The target was a cupin type-2 domain-containing protein, a member of a family known for its β-barrel fold.

Target sequence: MYTRKLIAAVALAGLSLTAVSHNLFAEEPAATRETITPAFAEAIANVPGKKMTALIVEYAPGGKSPAHRHGQAFVVGYVLSGAIRSQVNNGEEKVFHAGEHWTENPGVHHTESENASATEPAKLLAIFVADSKDKQLVTFDSQ

Its site combined a stretch of β-strand surface with neighboring loops and the C-terminal tail. The starting design was a helical minibinder of 71 residues that lay against this site mainly through its fourth helix and the loop after it.

Starting binder sequence: QLSIREKFLKMEKAFENNPGAKEDFKRMLSKYGVKTAEEAEEKAKTNPSFKRTVKVRYAMMKADPDLYAAQ

The two are predicted to dock like this:
Amino acid sequence: MYTRKLIAAVALAGLSLTAVSHNLFAEEPAATRETITPAFAEAIANVPGKKMTALIVEYAPGGKSPAHRHGQAFVVGYVLSGAIRSQVNNGEEKVFHAGEHWTENPGVHHTESENASATEPAKLLAIFVADSKDKQLVTFDSQ
Amino acid sequence: QLSIREKFLKMEKAFENNPGAKEDFKRMLSKYGVKTAEEAEEKAKTNPSFKRTVKVRYAMMKADPDLYAAQ
């Protein structure tokens, strides 16, 4: 329970000390704390040439993904915990809770994907069905 | 936990003996004007789509190691 001695530095150089205080407490914004981890990849035994790949996406409170497309993949978003706000092709924005899902047909534009909570984390399972050799399950709006 | 630079380097190393994966990785990077790990780290600071592409590609490599195994 010891306070830092930033006060003395502030007294000597106002603008510089404000910048130093800012730098001392800089944290990565919540929107950049999206964690993407592997889940599985499996050939679909009764659909030759297709593979099911799954990733886990975890959002810190307020976290979001940039707008993106899934190319030729069919996608299921299944909420594992928390609540996810999702919008496809500028359609109706919806919030999905744990146990709920949405789908994305090949070629659609996933215009919004984000944690619906400012205070709790959220986690989803993203399942992709695509050609077995597809290395581009997600593409993003170009700059 | 890994930085974009670290993910880049791990993918580059993993693909060194898989010409198809190596070429696909270079093609993706060229769409963003990136050639080196340092450039990737800098690009990710200003281009969220690039940052997420690297994160997704790294996760895919880990989920589907056979797709990227040495050829």

All structures and outcomes described here were computed predictions, and none was measured in an experiment. Each variant was built on the best design so far, called the template, and compared with it.

Introduced into the template, p.Ser49Asn produced no net change in predicted binding. Ser49, in binder helix 4, had rested on target Phe140. Asparagine kept that contact, reached target Pro66 and hydrogen-bonded to the backbone of target Asp141. The added contacts brought no evident benefit, and the mutation was left out.

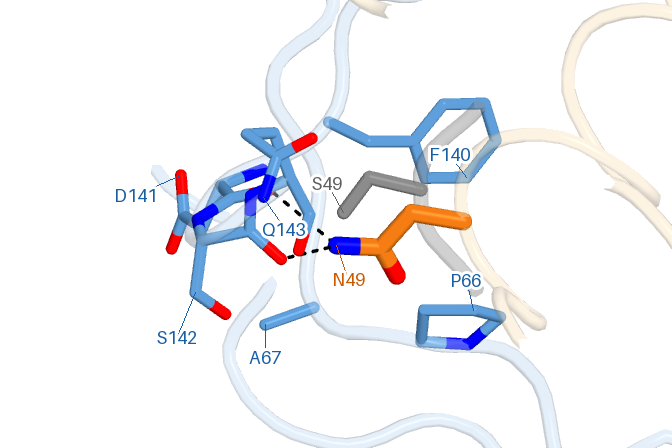
The p.Ser49Asn site near target Pro66, Phe140 and Asp141, with the old side chain gray, the new one orange and target residues blue. These views use one predicted model apiece and draw its polar contacts as dashes; the text goes by what most predictions agree on, which may be fewer bonds.

Relative to the template, p.Asp24Ser/p.Arg57His/p.Ala63Ile seemed to disfavor complex formation in the prediction. Binder Ile63 extended beyond target Pro38 to Phe40, Thr53 and Leu55, but binder Ser49 and Thr53 left target Phe140. Binder Ser24 still only grazed the target, and His57 made no lasting contact. Bulk at position 63 may have shifted the helix, although no single mutation could be blamed.

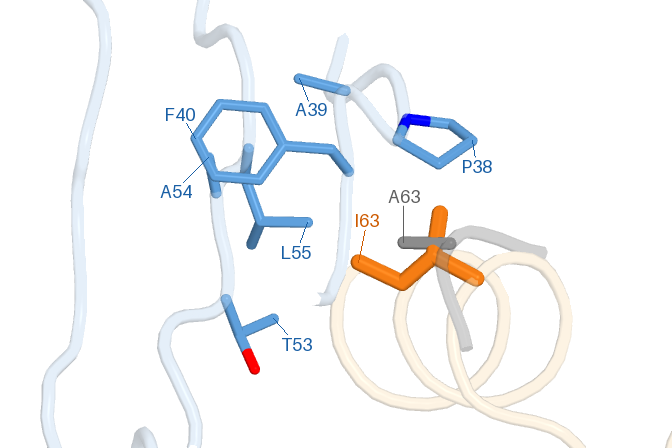
The p.Ala63Ile site with target Pro38, Phe40, Thr53 and Leu55.

The combination p.Val56Ala/p.Arg57Met/p.Ala63Ser made the design a far poorer predicted binder. No reliable complex emerged. In the template, binder Val56 had covered target Val138 and binder Ala63 had met target Pro38, so lost hydrophobic packing was plausible, but the three effects could not be separated.

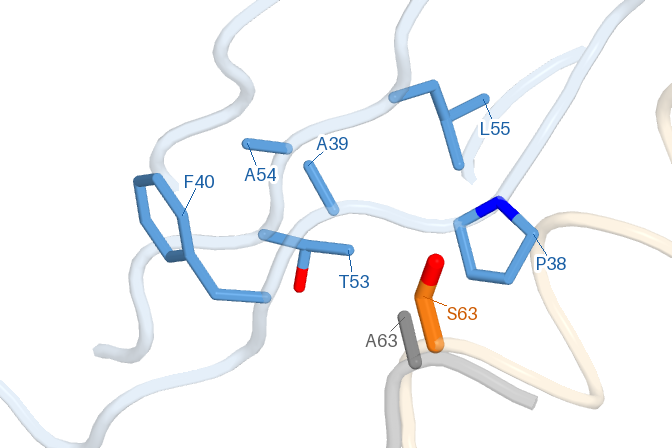
The p.Ala63Ser site with target Pro38, Phe40 and Leu55.

Under p.Lys62Tyr, predicted binding was essentially unaffected. Both side chains lay against target Pro38 from binder helix 4, suggesting that lysine's aliphatic stem served about as well as an aromatic ring. The template kept lysine.

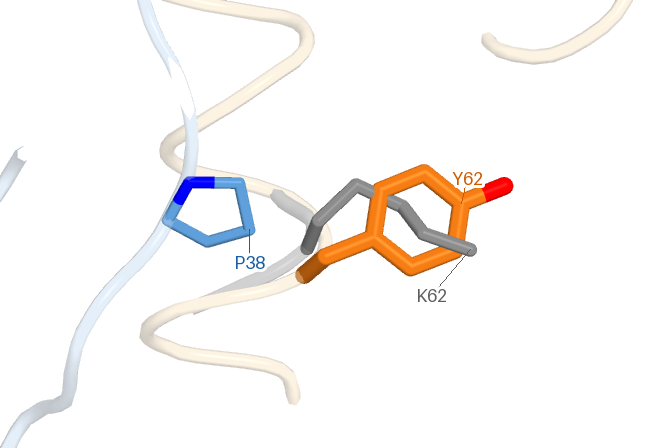
The p.Lys62Tyr site beside target Pro38.

The prediction for p.Arg57Lys was an improvement, and this variant became the template. Arg57, in binder helix 4, had only brushed target Lys135 and Gln136, and lysine brushed Lys135 alone. Elsewhere, binder Met60 gained contact with target Phe128. The smaller cation may have let the helix settle better, though its own contacts explained little.

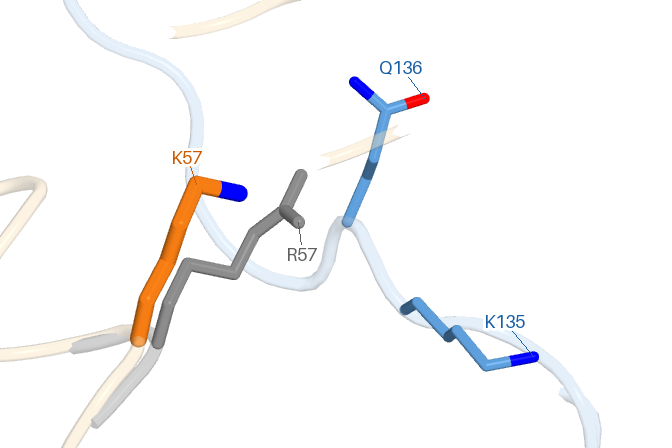
The p.Arg57Lys site with target Lys135 and Gln136.

The binder bearing p.Leu67Ile was predicted to engage the target less tightly than the template did. Leu67, in the binder's terminal loop, had leaned on target Lys133 and Lys135. Isoleucine held neither, and binder Ala21 and Tyr68 also lost target Lys135. Branching nearer the backbone probably fitted these lysine stems poorly, despite similar hydrophobicity.

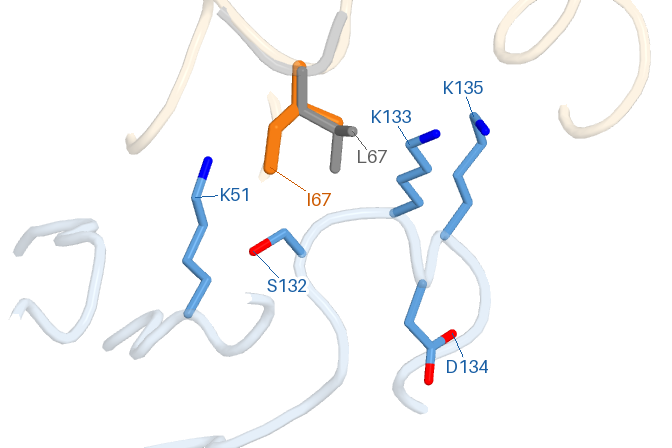
The p.Leu67Ile site with target Lys133 and Lys135.

Placed in the template, p.Gly20Glu produced no net change in computed binding. Gly20, in binder helix 2, had scarcely reached target Lys135, whereas glutamate formed a salt bridge with it. An ion pair may only repay its costs in desolvation and lost flexibility, and this one was not carried forward.

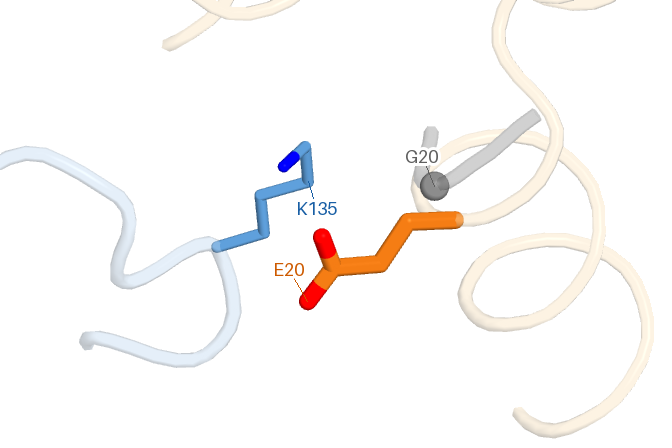
The p.Gly20Glu site beside target Lys135.

Compared with the template, p.Lys55Ser appeared to disfavor the modelled complex. From binder helix 4, Lys55 had formed a salt bridge with target Glu34, hydrogen-bonded to the target backbone at Ala31 and Glu34, and lain across target Ile36. Serine retained only a faint touch on Ile36. The position apparently benefited from lysine's reach and charge.

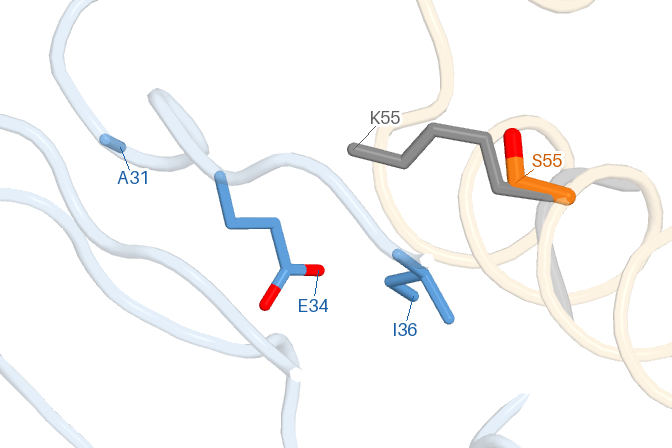
The p.Lys55Ser site with target Ala31, Glu34 and Ile36.

The mutation p.Asp64Trp made the design a much poorer predicted binder. Asp64, in the loop just after binder helix 4, had sat against target Ala41 and paired with target Lys51. With tryptophan, the binder could not be placed reliably. Lost charge, added bulk or both could have been responsible.

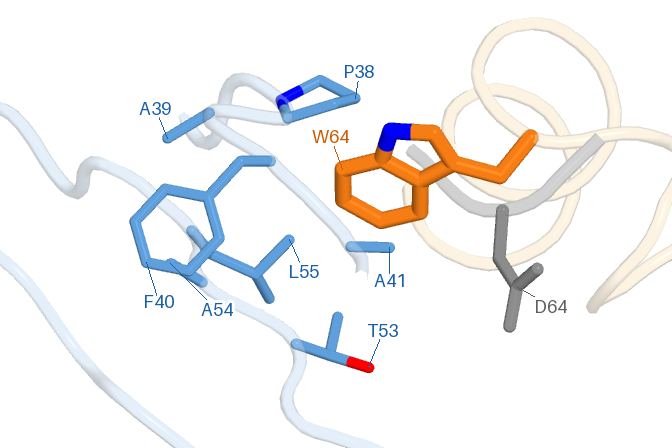
The p.Asp64Trp site with target Pro38, Phe40 and Ala41.

Under p.Tyr32Lys/p.Lys45Glu/p.Asp64Pro, predicted binding was far worse, and the binder's placement was again uncertain. Binder Tyr32 had only skimmed target Phe140, and binder Lys45, in helix 3, had lacked a stable partner. Removing the salt bridge from binder Asp64 to target Lys51 would explain both this result and the tryptophan one, though the other mutations or proline's rigidity might have contributed.

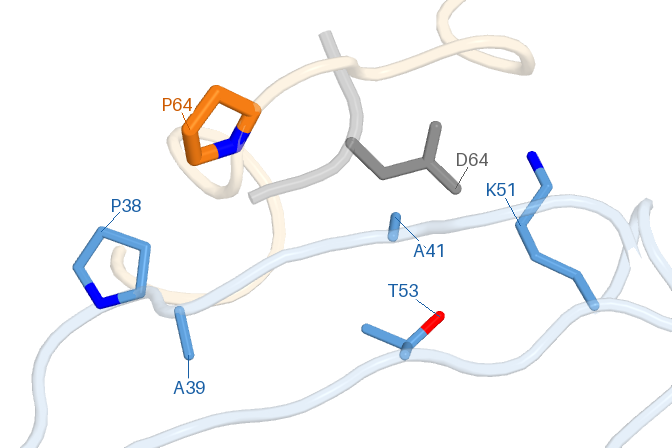
The p.Asp64Pro site, with the variant laid onto the earlier design's pose, near target Ala41 and Lys51.

Taken together, p.Gly20Asp/p.Ser49Asn/p.Lys51His amounted to a predicted improvement, and all three entered the template. Binder Asp20 hardly met target Lys135, binder Asn49 stayed on target Phe140 without serine's hydrogen bond to Asp141, and binder His51 gave up a contact with target Thr32. Binder Ala63 gained a backbone hydrogen bond with target Ala41, but that bond had also appeared in the neutral p.Lys62Tyr variant. The contacts did not explain the gain, and no mutation could be singled out.

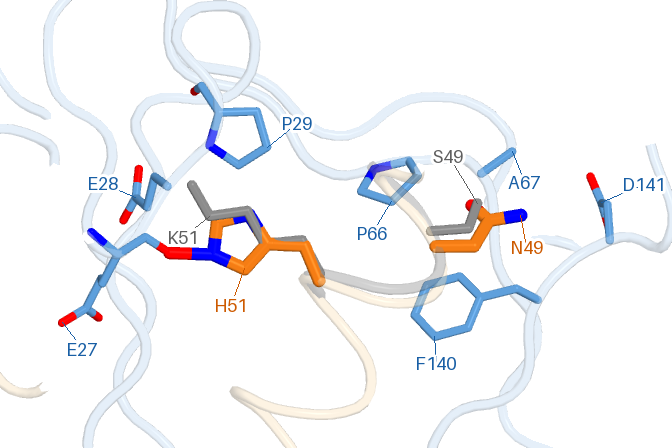
The p.Ser49Asn/p.Lys51His sites with target Glu28, Pro66, Phe140 and Asp141.

The binder bearing p.Gln1Asn was expected to engage the target about as tightly as the template did. Neither amide at the binder's N-terminus held a persistent contact in this comparison, and glutamine stayed.

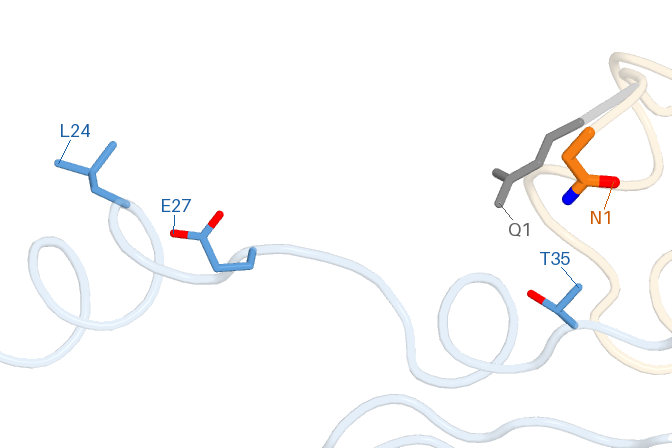
The p.Gln1Asn site with target Leu24, Glu27 and Thr35.

Introduced into the template, p.Thr53Ser produced a gain in predicted binding and was carried forward. Thr53, in binder helix 4, had made only glancing contact with target Phe140 in this template, whereas serine settled against it. Removing a methyl group may have allowed a closer fit, even though binder Ala59 lost target Thr37.

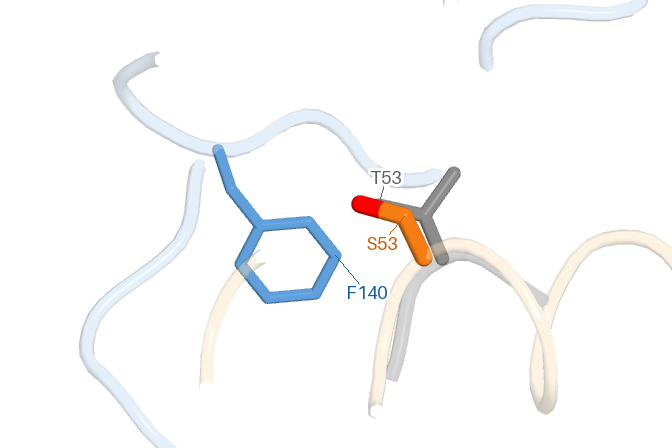
The p.Thr53Ser site beside target Phe140.

Relative to the template, p.Lys31Gln seemed to leave predicted complex formation unaffected. From binder helix 2, either residue hydrogen-bonded to the backbone of target Phe140 and touched target Ser142. A neutral donor apparently sufficed, but lysine remained.

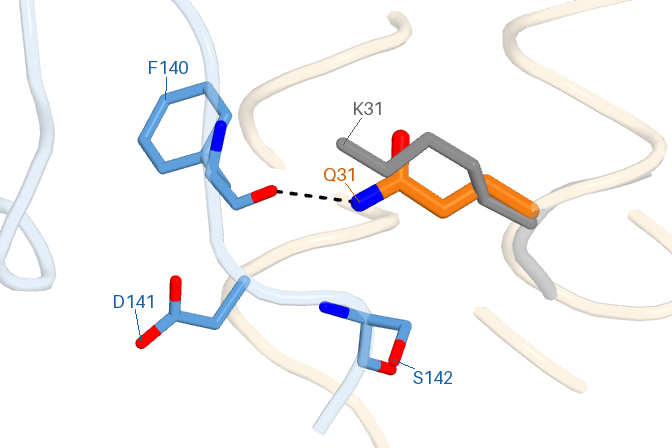
The p.Lys31Gln site with target Phe140, Asp141 and Ser142.

The mutation p.Met60Gln yielded a roughly equivalent predicted binder. Met60, in binder helix 4, had nestled among target Leu55, Phe128 and Leu137. Glutamine kept Leu137, met target Lys135 and hydrogen-bonded to the backbone of target Asp134. The polar contact may have offset lost hydrophobic packing, and methionine was retained.

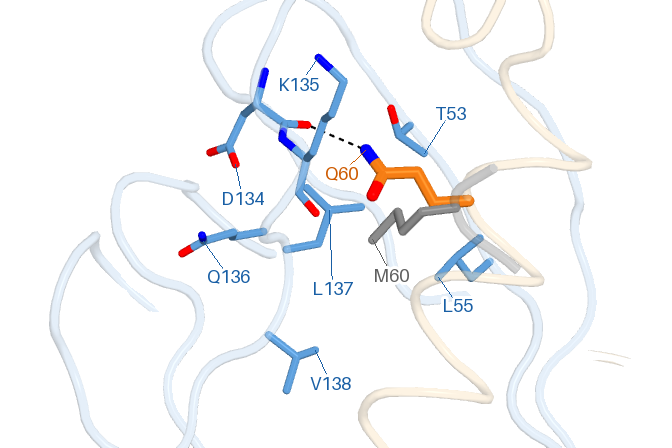
The p.Met60Gln site with target Leu55, Asp134, Lys135 and Leu137.

Under p.Asp24Ala, computed binding was far worse. Asp24, in binder helix 2, had by now come to rest on target Lys135 and hydrogen-bond to target Gln136, while alanine merely grazed Gln136. The backbone bond between binder Ala63 and target Ala41 also disappeared. Aspartate probably helped secure helix 2 to the target's tail, consistent with the earlier setback that included serine here.

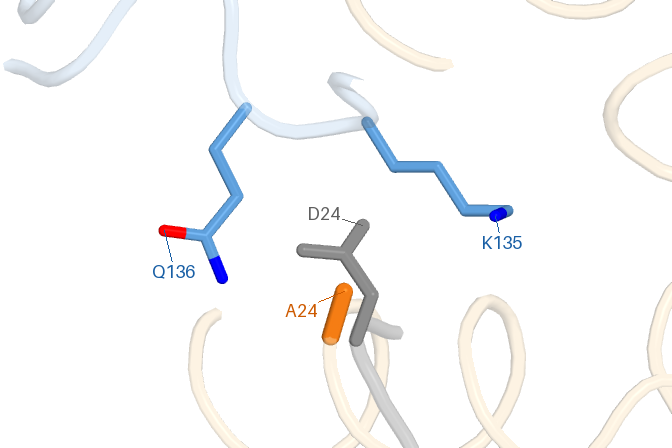
The p.Asp24Ala site with target Lys135 and Gln136.

The prediction for p.Val56Thr was a neutral change, so valine stayed. Threonine, similar in shape, preserved the contact from binder helix 4 to target Val138. Binder Tyr32 and Asn49 gained packing against target Asp141, perhaps balancing losses that included the salt bridge from binder Lys55 to target Glu34.

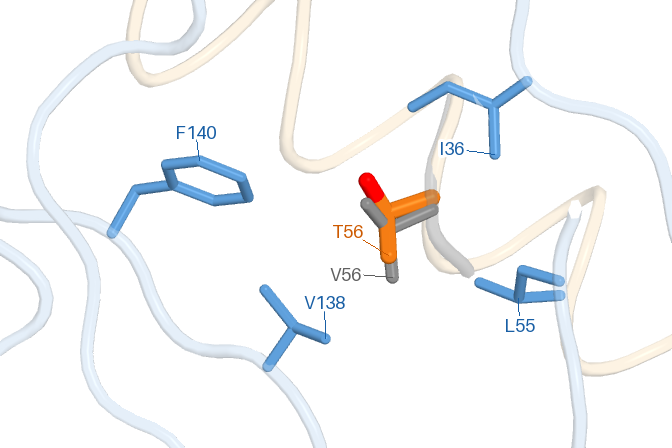
The p.Val56Thr site with target Ile36, Leu55, Val138 and Phe140.

The best design overall carried p.Gly20Asp/p.Ser49Asn/p.Lys51His/p.Thr53Ser/p.Arg57Lys. It was predicted to bind far better than the starting design, and its interface was modelled with confidence.

Final binder sequence: QLSIREKFLKMEKAFENNPDAKEDFKRMLSKYGVKTAEEAEEKAKTNPNFHRSVKVKYAMMKADPDLYAAQ

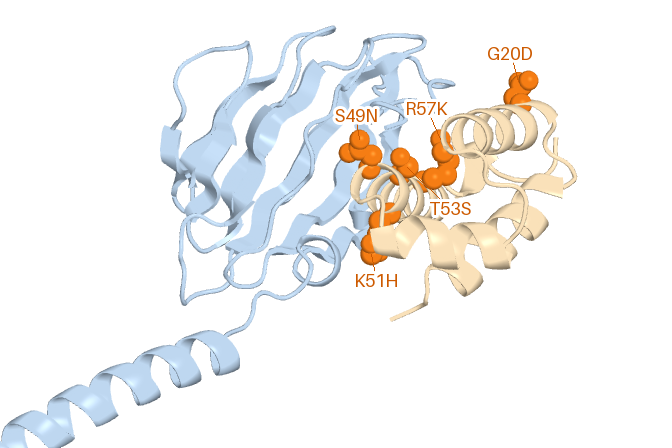
The whole final complex, with the target pale blue, the binder pale orange and side chains that differ from the start as orange spheres.

The predictions favored a binder helix with a nonpolar center and charged residues on either side. On one side, binder Arg52 and Lys55 paired with target Glu34, although Arg52 was never varied. On the other, binder Asp64 paired with target Lys51. Between them, binder Val56, Ala59, Met60 and Ala63 covered target Ile36, Pro38, Leu55, Phe128, Leu137 and Val138, with threonine tolerated at 56 and glutamine at 60.

Along the target's tail, the predictions favored a binder with aspartate at 24, a long hydrogen-bond donor at 31, a small serine at 53, lysine over arginine at 57 and leucine at 67. They argued against trimming binder Asp24 or Lys55, replacing Asp64 with a bulky uncharged residue, or adding β-branching at 67. Replacing binder Ala63 also fared poorly, but was tried only alongside other mutations. Extra contacts alone did not assure better predicted binding, and both gains traceable to a single mutation came from conservative substitutions.